# Varying a helical minibinder against a SnoaL-like protein

The starting design was an 80-residue minibinder that laid its first helix across the β-strands of its target, a SnoaL-like domain-containing protein from Actinomycetes. Every structure and binding outcome described here was predicted by computation rather than measured.

Target sequence: MEITGTDSCGNSPKNLFVARFEEHLARRDVAAIAEVLADGCVLEVVGGPEATGREDVAAALVDAVPDGLVAAHVEAAITHGRAASAWGTWTTAGGEVVSWSHVLWFRTLKAEHFAHIRLFRS

Starting binder: NSPREITRMKIIAKGLAHYMTSGVRERLENQPEYEGALTPEEFQEFLKELAGEMNPQAQEFFKKALAEELAKLAAEMAAQ

Along helix 1, the binder's I11 nestled among target residues S99 to S101 and F120 to S122, while I12 and L16 leaned on the target's W87. Farther along, the binder's H18 and Y19 covered a patch around target V103. Salt bridges joined binder R8 to target E75 and binder E26 to target R82.

Each variant was made from the incumbent, the best design so far, and compared with it. All mutations were in the binder.

## 1. L16→I

L16→I came out far behind the starting design in the prediction. Leucine had rested against the target's W87, and with its isomer the binder had no reliable placement. Isoleucine branches at the β-carbon, next to the backbone, which may have suited both the helix and the tryptophan ring less well.

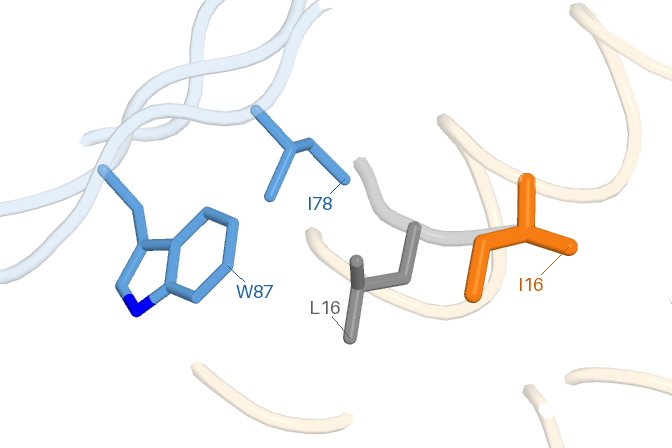
L16→I laid onto the earlier pose beside target I78 and W87, with the old side chain gray, the new one orange and target residues blue. Only one of the repeated predictions is pictured each time, with dashes for its possible hydrogen bonds; the text counts only contacts that most of the models share.

## 2. R8→E + E69→Q

With R8→E + E69→Q, the design was much less likely to bind, by the model. No dependable complex emerged. Reversing the charge at position 8 would replace a salt bridge to target E75 with repulsion, a plausible cause. However, E69 in helix 3, which had grazed target R118, changed too, so the blame could not be assigned.

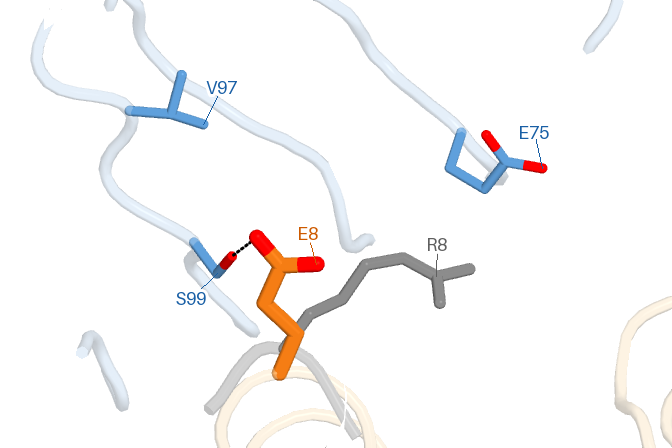
R8→E with target E75, V97 and S99.

## 3. I11→M

I11→M was expected to reduce affinity sharply. Isoleucine had fitted between the target's S99 to S101 and F120 to S122 segments, whereas methionine left the binding mode uncertain. Both are hydrophobic, so the longer, more flexible chain probably lacked the right shape.

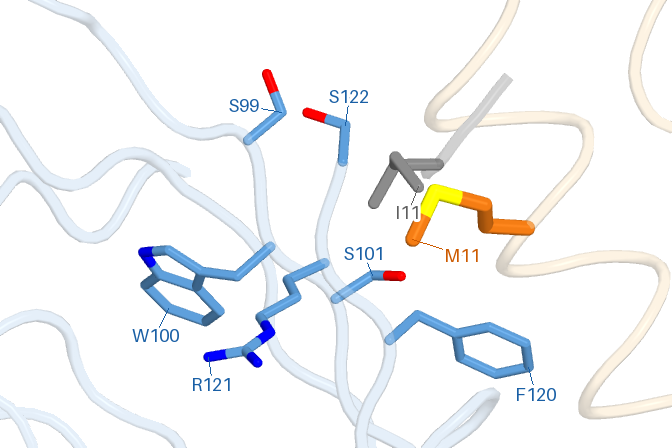
I11→M amid target S99 to S101 and F120 to S122.

## 4. E69→V

The prediction put E69→V far behind the incumbent. This helix 3 glutamate had only brushed the target's R118, yet the variant could not be docked with confidence. So faint a contact did not explain the loss, though weaker charge attraction or a less stable helix might have contributed.

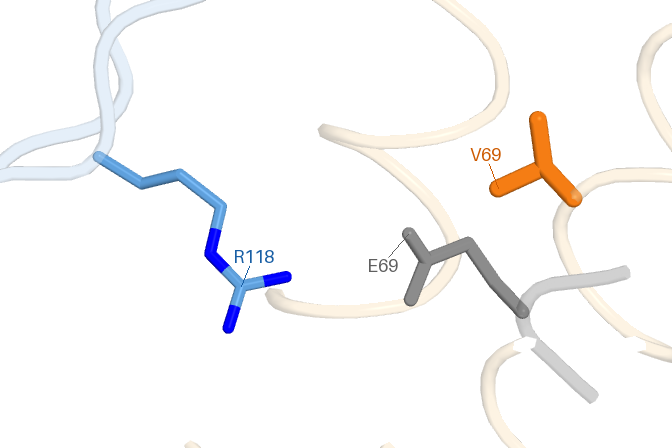
E69→V laid onto the earlier pose near target R118.

## 5. K14→A + Y19→L

K14→A + Y19→L made binding much less likely, by the model. The lysine had lain against target F120, and the tyrosine had spanned target I78, A83 to S85 and V103. Both replacements were smaller, and no convincing pose remained. Lost packing was a reasonable explanation, but either mutation could have been responsible.

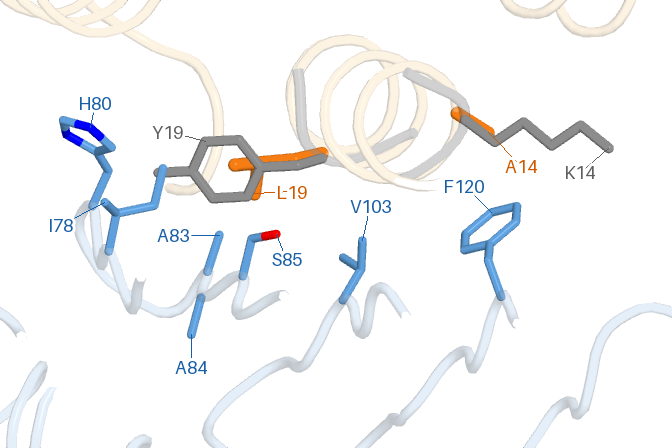
K14→A + Y19→L with target I78, H80, A83 to S85, V103 and F120.

## 6. I11→Q

A large drop in affinity was expected from I11→Q. The model no longer settled on an interface. Glutamine would bring a polar amide into the space isoleucine had filled beside target W100 and F120, perhaps shedding water without finding hydrogen bonds in return.

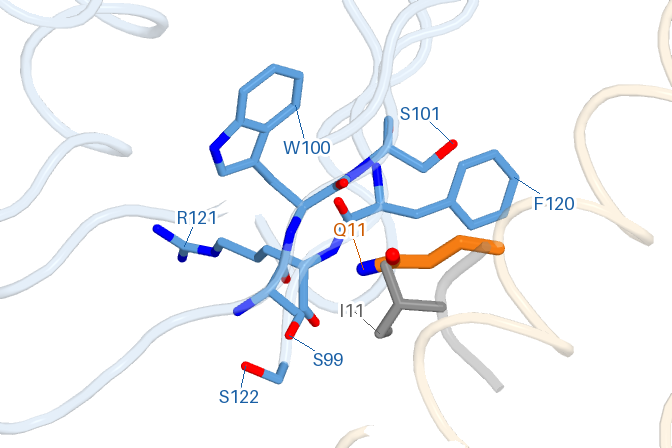
I11→Q laid onto the earlier pose among target S99 to S101 and F120 to S122.

## 7. R8→Y

R8→Y came out behind in the prediction. The salt bridge to target E75 gave way to packing against target W87, G88 and S99, plus a hydrogen bond to the G88 backbone. The binder shifted, gaining some contacts elsewhere while its I11 lost touch with target S99 and W100. The new interactions apparently did not repay the loss of the charge pair and the original seating.

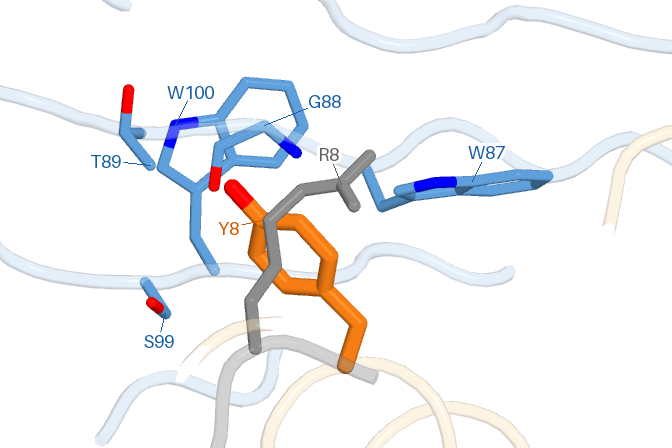
R8→Y with target W87, G88, T89, S99 and W100, the old binder laid onto the new pose.

## 8. I11→W + H18→E

The variant carrying I11→W + H18→E was less likely to bind, by the model. It adopted a different pose, with tryptophan against target V46 and F120. Glutamate formed a salt bridge to target R118, replacing histidine's hydrogen bond there and its packing around target V103 and F120. The bulky tryptophan may have forced the move, although neither mutation was tested alone.

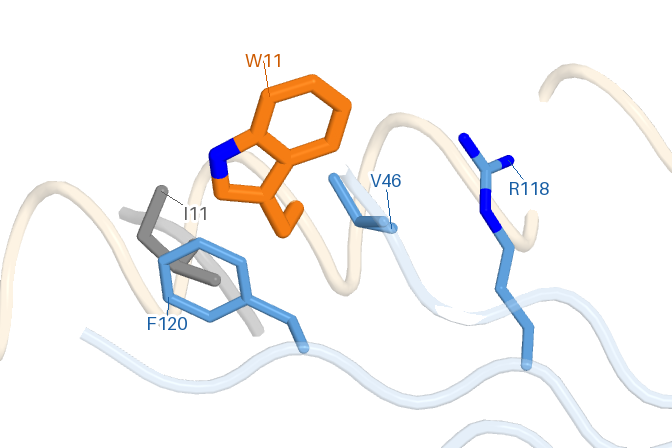
I11→W with target V46, R118 and F120, the old binder laid onto the new pose.

## 9. I11→F + H18→S

Together, I11→F + H18→S fell far behind in the prediction. Both original residues had touched target F120, and without them the binder's position was unresolved. Phenylalanine may have crowded the isoleucine's niche, or serine may have left target V103 uncovered; the pair could not distinguish these possibilities.

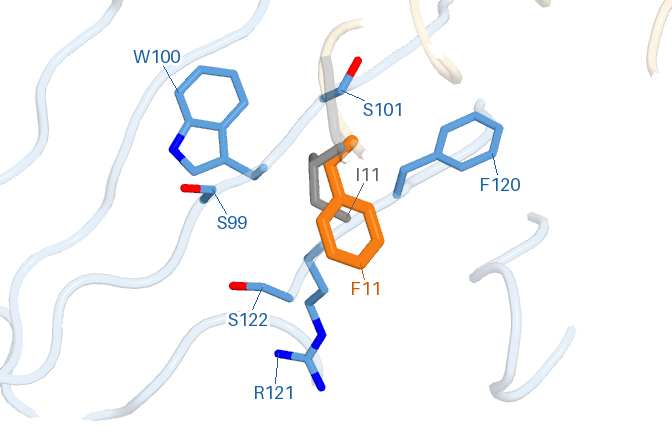
I11→F among target S99 to S101 and F120 to S122.

## 10. K14→W

K14→W was expected to reduce affinity greatly. Lysine had lain along target F120, but tryptophan yielded no trustworthy complex. Lysine's slender hydrocarbon stem can cover a ring while its charged tip stays in water, an arrangement that a broad, rigid indole presumably could not copy.

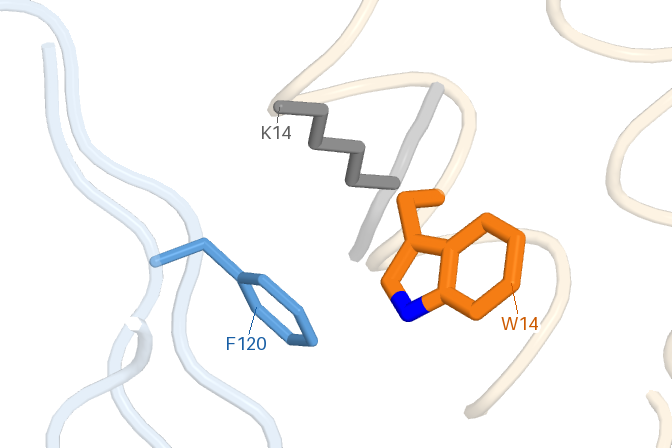
K14→W beside target F120.

## 11. L16→V

By the model, L16→V left the design much less likely to bind, and the starting design remained the incumbent. Where leucine had met target W87, valine gave no credible arrangement to inspect. Valine and isoleucine share β-branching, so their similar outcomes suggested that this position needed leucine's shape or its greater ease in a helix.

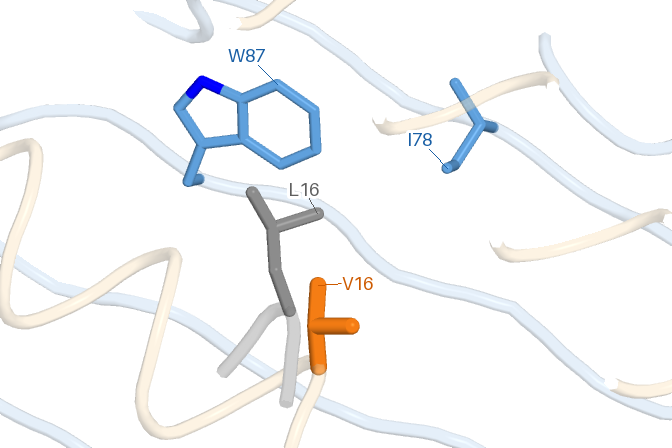
L16→V near target I78 and W87.

## 12. H18→V + E53→Y

H18→V + E53→Y came out far ahead in the prediction and became the incumbent, carrying both mutations forward. Valine gave up histidine's hydrogen bond to target R118, kept contact with target V103 and F120, and added W105. In helix 2, where glutamate had made no lasting contact, tyrosine reached target A76, I78 and W87. The binder's Y19 also left target V103 and gained a hydrogen bond to the backbone of target T79.

Both mutations put nonpolar surface against hydrophobic parts of the sheet, which probably explained the gain, but their separate shares were unknown.

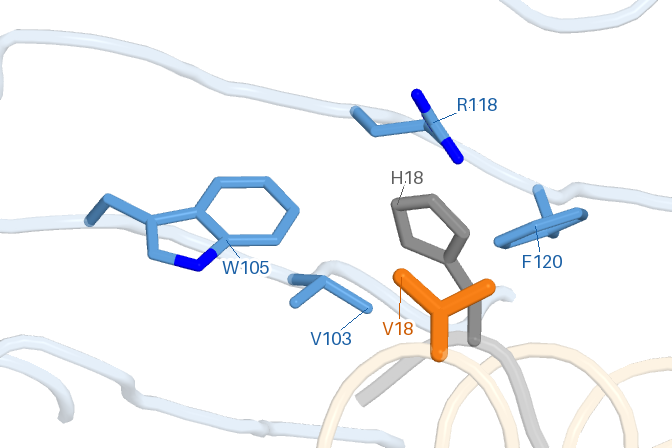
H18→V with target V103, W105, R118 and F120.

## 13. E26→N

Relative to the new incumbent, E26→N was expected to reduce affinity. Glutamate had paired with R82 in a target loop, while the shorter, neutral asparagine found no stable partner. The binder's Y19 also lost its contacts with target T79. The salt bridge seemed to help secure this end of helix 1.

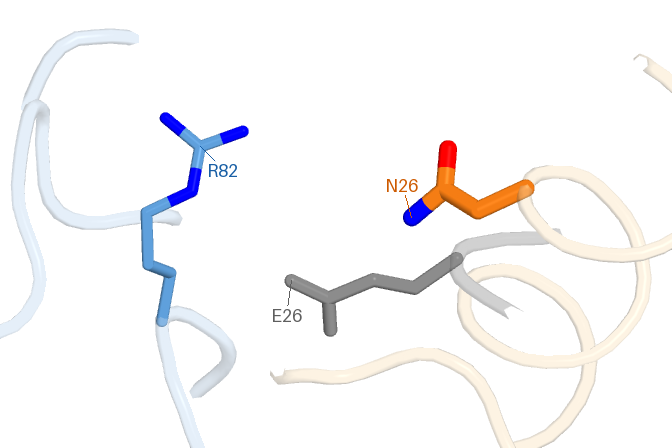
E26→N near target R82.

## 14. G15→N

G15→N landed far behind in the prediction. This helix 1 glycine had only skimmed target S101, V103 and F120, and asparagine left the complex poorly defined. Sparse contacts at a glycine can mean that the helix passes too close to allow a side chain, so crowding was a likely cause.

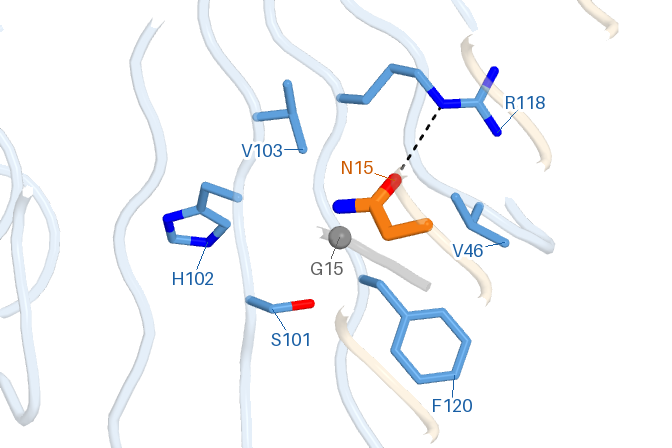
G15→N with target V46, S101 to V103, R118 and F120.

## 15. T7→N

Binding was much less likely with T7→N, by the model. Threonine, early in helix 1, had touched target S122, whereas asparagine held no consistent contact. The pose shifted, separating binder I11 from target S122 and binder Y19 from target T79. The small threonine contact may therefore have helped align the whole helix.

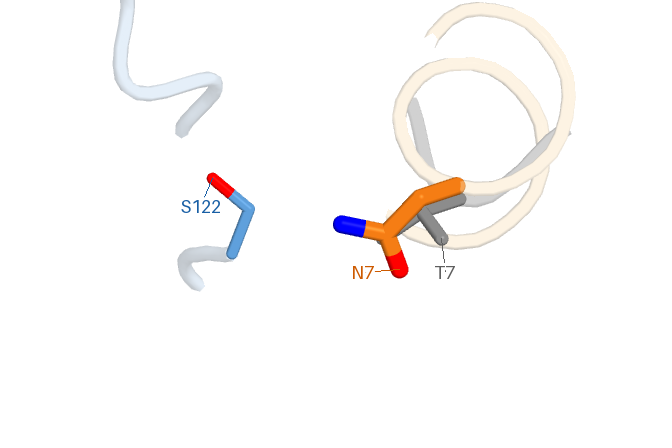
T7→N beside target S122.

## 16. I11→V

I11→V was expected to reduce affinity steeply. Isoleucine had contacted target W100, S101 and F120 to S122; with one carbon fewer, the binder could not be placed reliably. Since longer and polar replacements had also fared badly, the site appeared to demand a close match in both shape and chemistry.

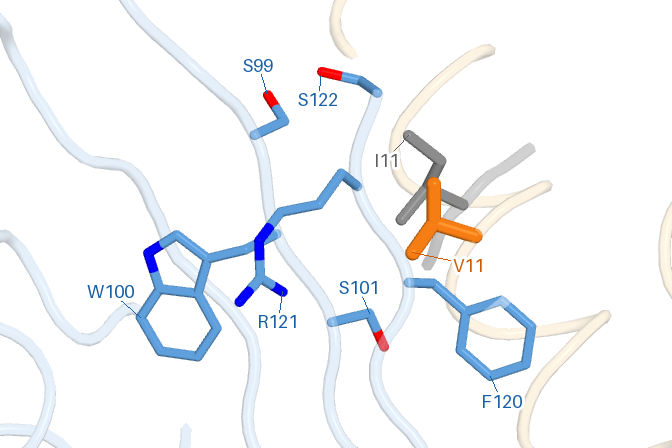
I11→V amid target S99 to S101 and F120 to S122.

## 17. G23→I

G23→I came out ahead in the prediction and was kept. Glycine had offered no steady contact, while isoleucine reached from helix 1 to target H80 and A83. The binder's I11 gained a backbone hydrogen bond to target S101 but lost target S122, and binder Y19 let go of target T79. Unlike position 15, this glycine site apparently had room, and a hydrophobic side chain could extend the interface.

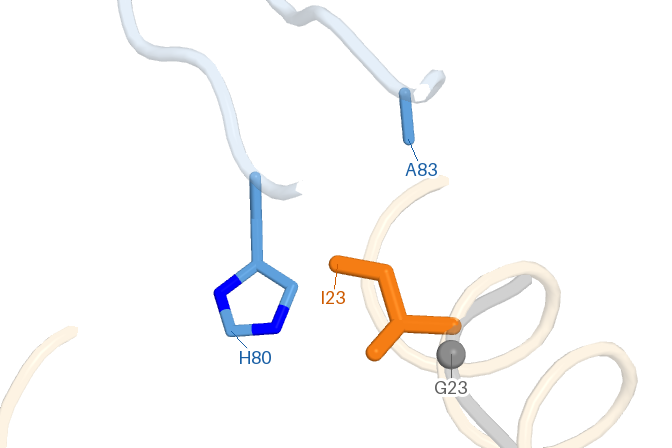
G23→I with target H80 and A83.

## The best design and what the target favored

The best design carried H18→V + G23→I + E53→Y. It came out far ahead of the start in the prediction, with a confidently modelled interface.

Final binder: NSPREITRMKIIAKGLAVYMTSIVRERLENQPEYEGALTPEEFQEFLKELAGYMNPQAQEFFKKALAEELAKLAAEMAAQ

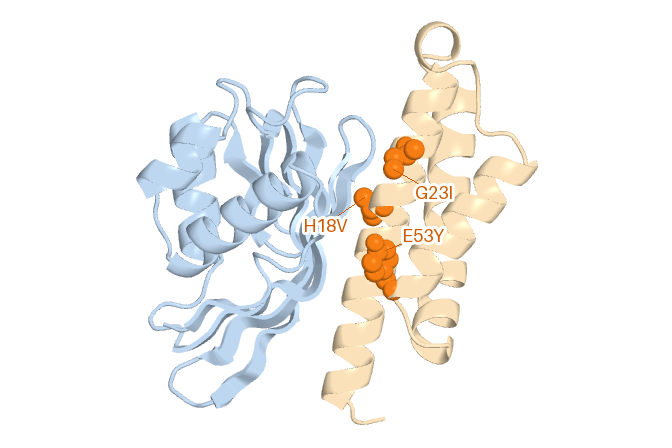
The final complex, with the target pale blue, the binder pale orange and the side chains from H18→V + G23→I + E53→Y as orange spheres.

The predictions favored a helix fitted closely to the target's sheet. Its core was isoleucine at binder position 11 beside target W100 and F120, I12 and L16 against target W87, and tyrosine at 19 over target I78 and A83 to S85. Threonine at 7, lysine at 14 and glycine at 15 were each preferred to the replacements tried. Arginine at 8 and glutamate at 26 flanked the core, pairing with target E75 and R82.

The predicted gains came with added hydrophobic coverage: isoleucine at 23 against target H80 and A83, and, as a pair, valine at 18 near target V103 and W105 with tyrosine at 53 on target I78 and W87. The predictions argued against resizing position 11, β-branching at 16, added bulk at 14 or 15, and giving up either salt bridge. They also favored leaving the binder's E69 in place, faint as its contact was.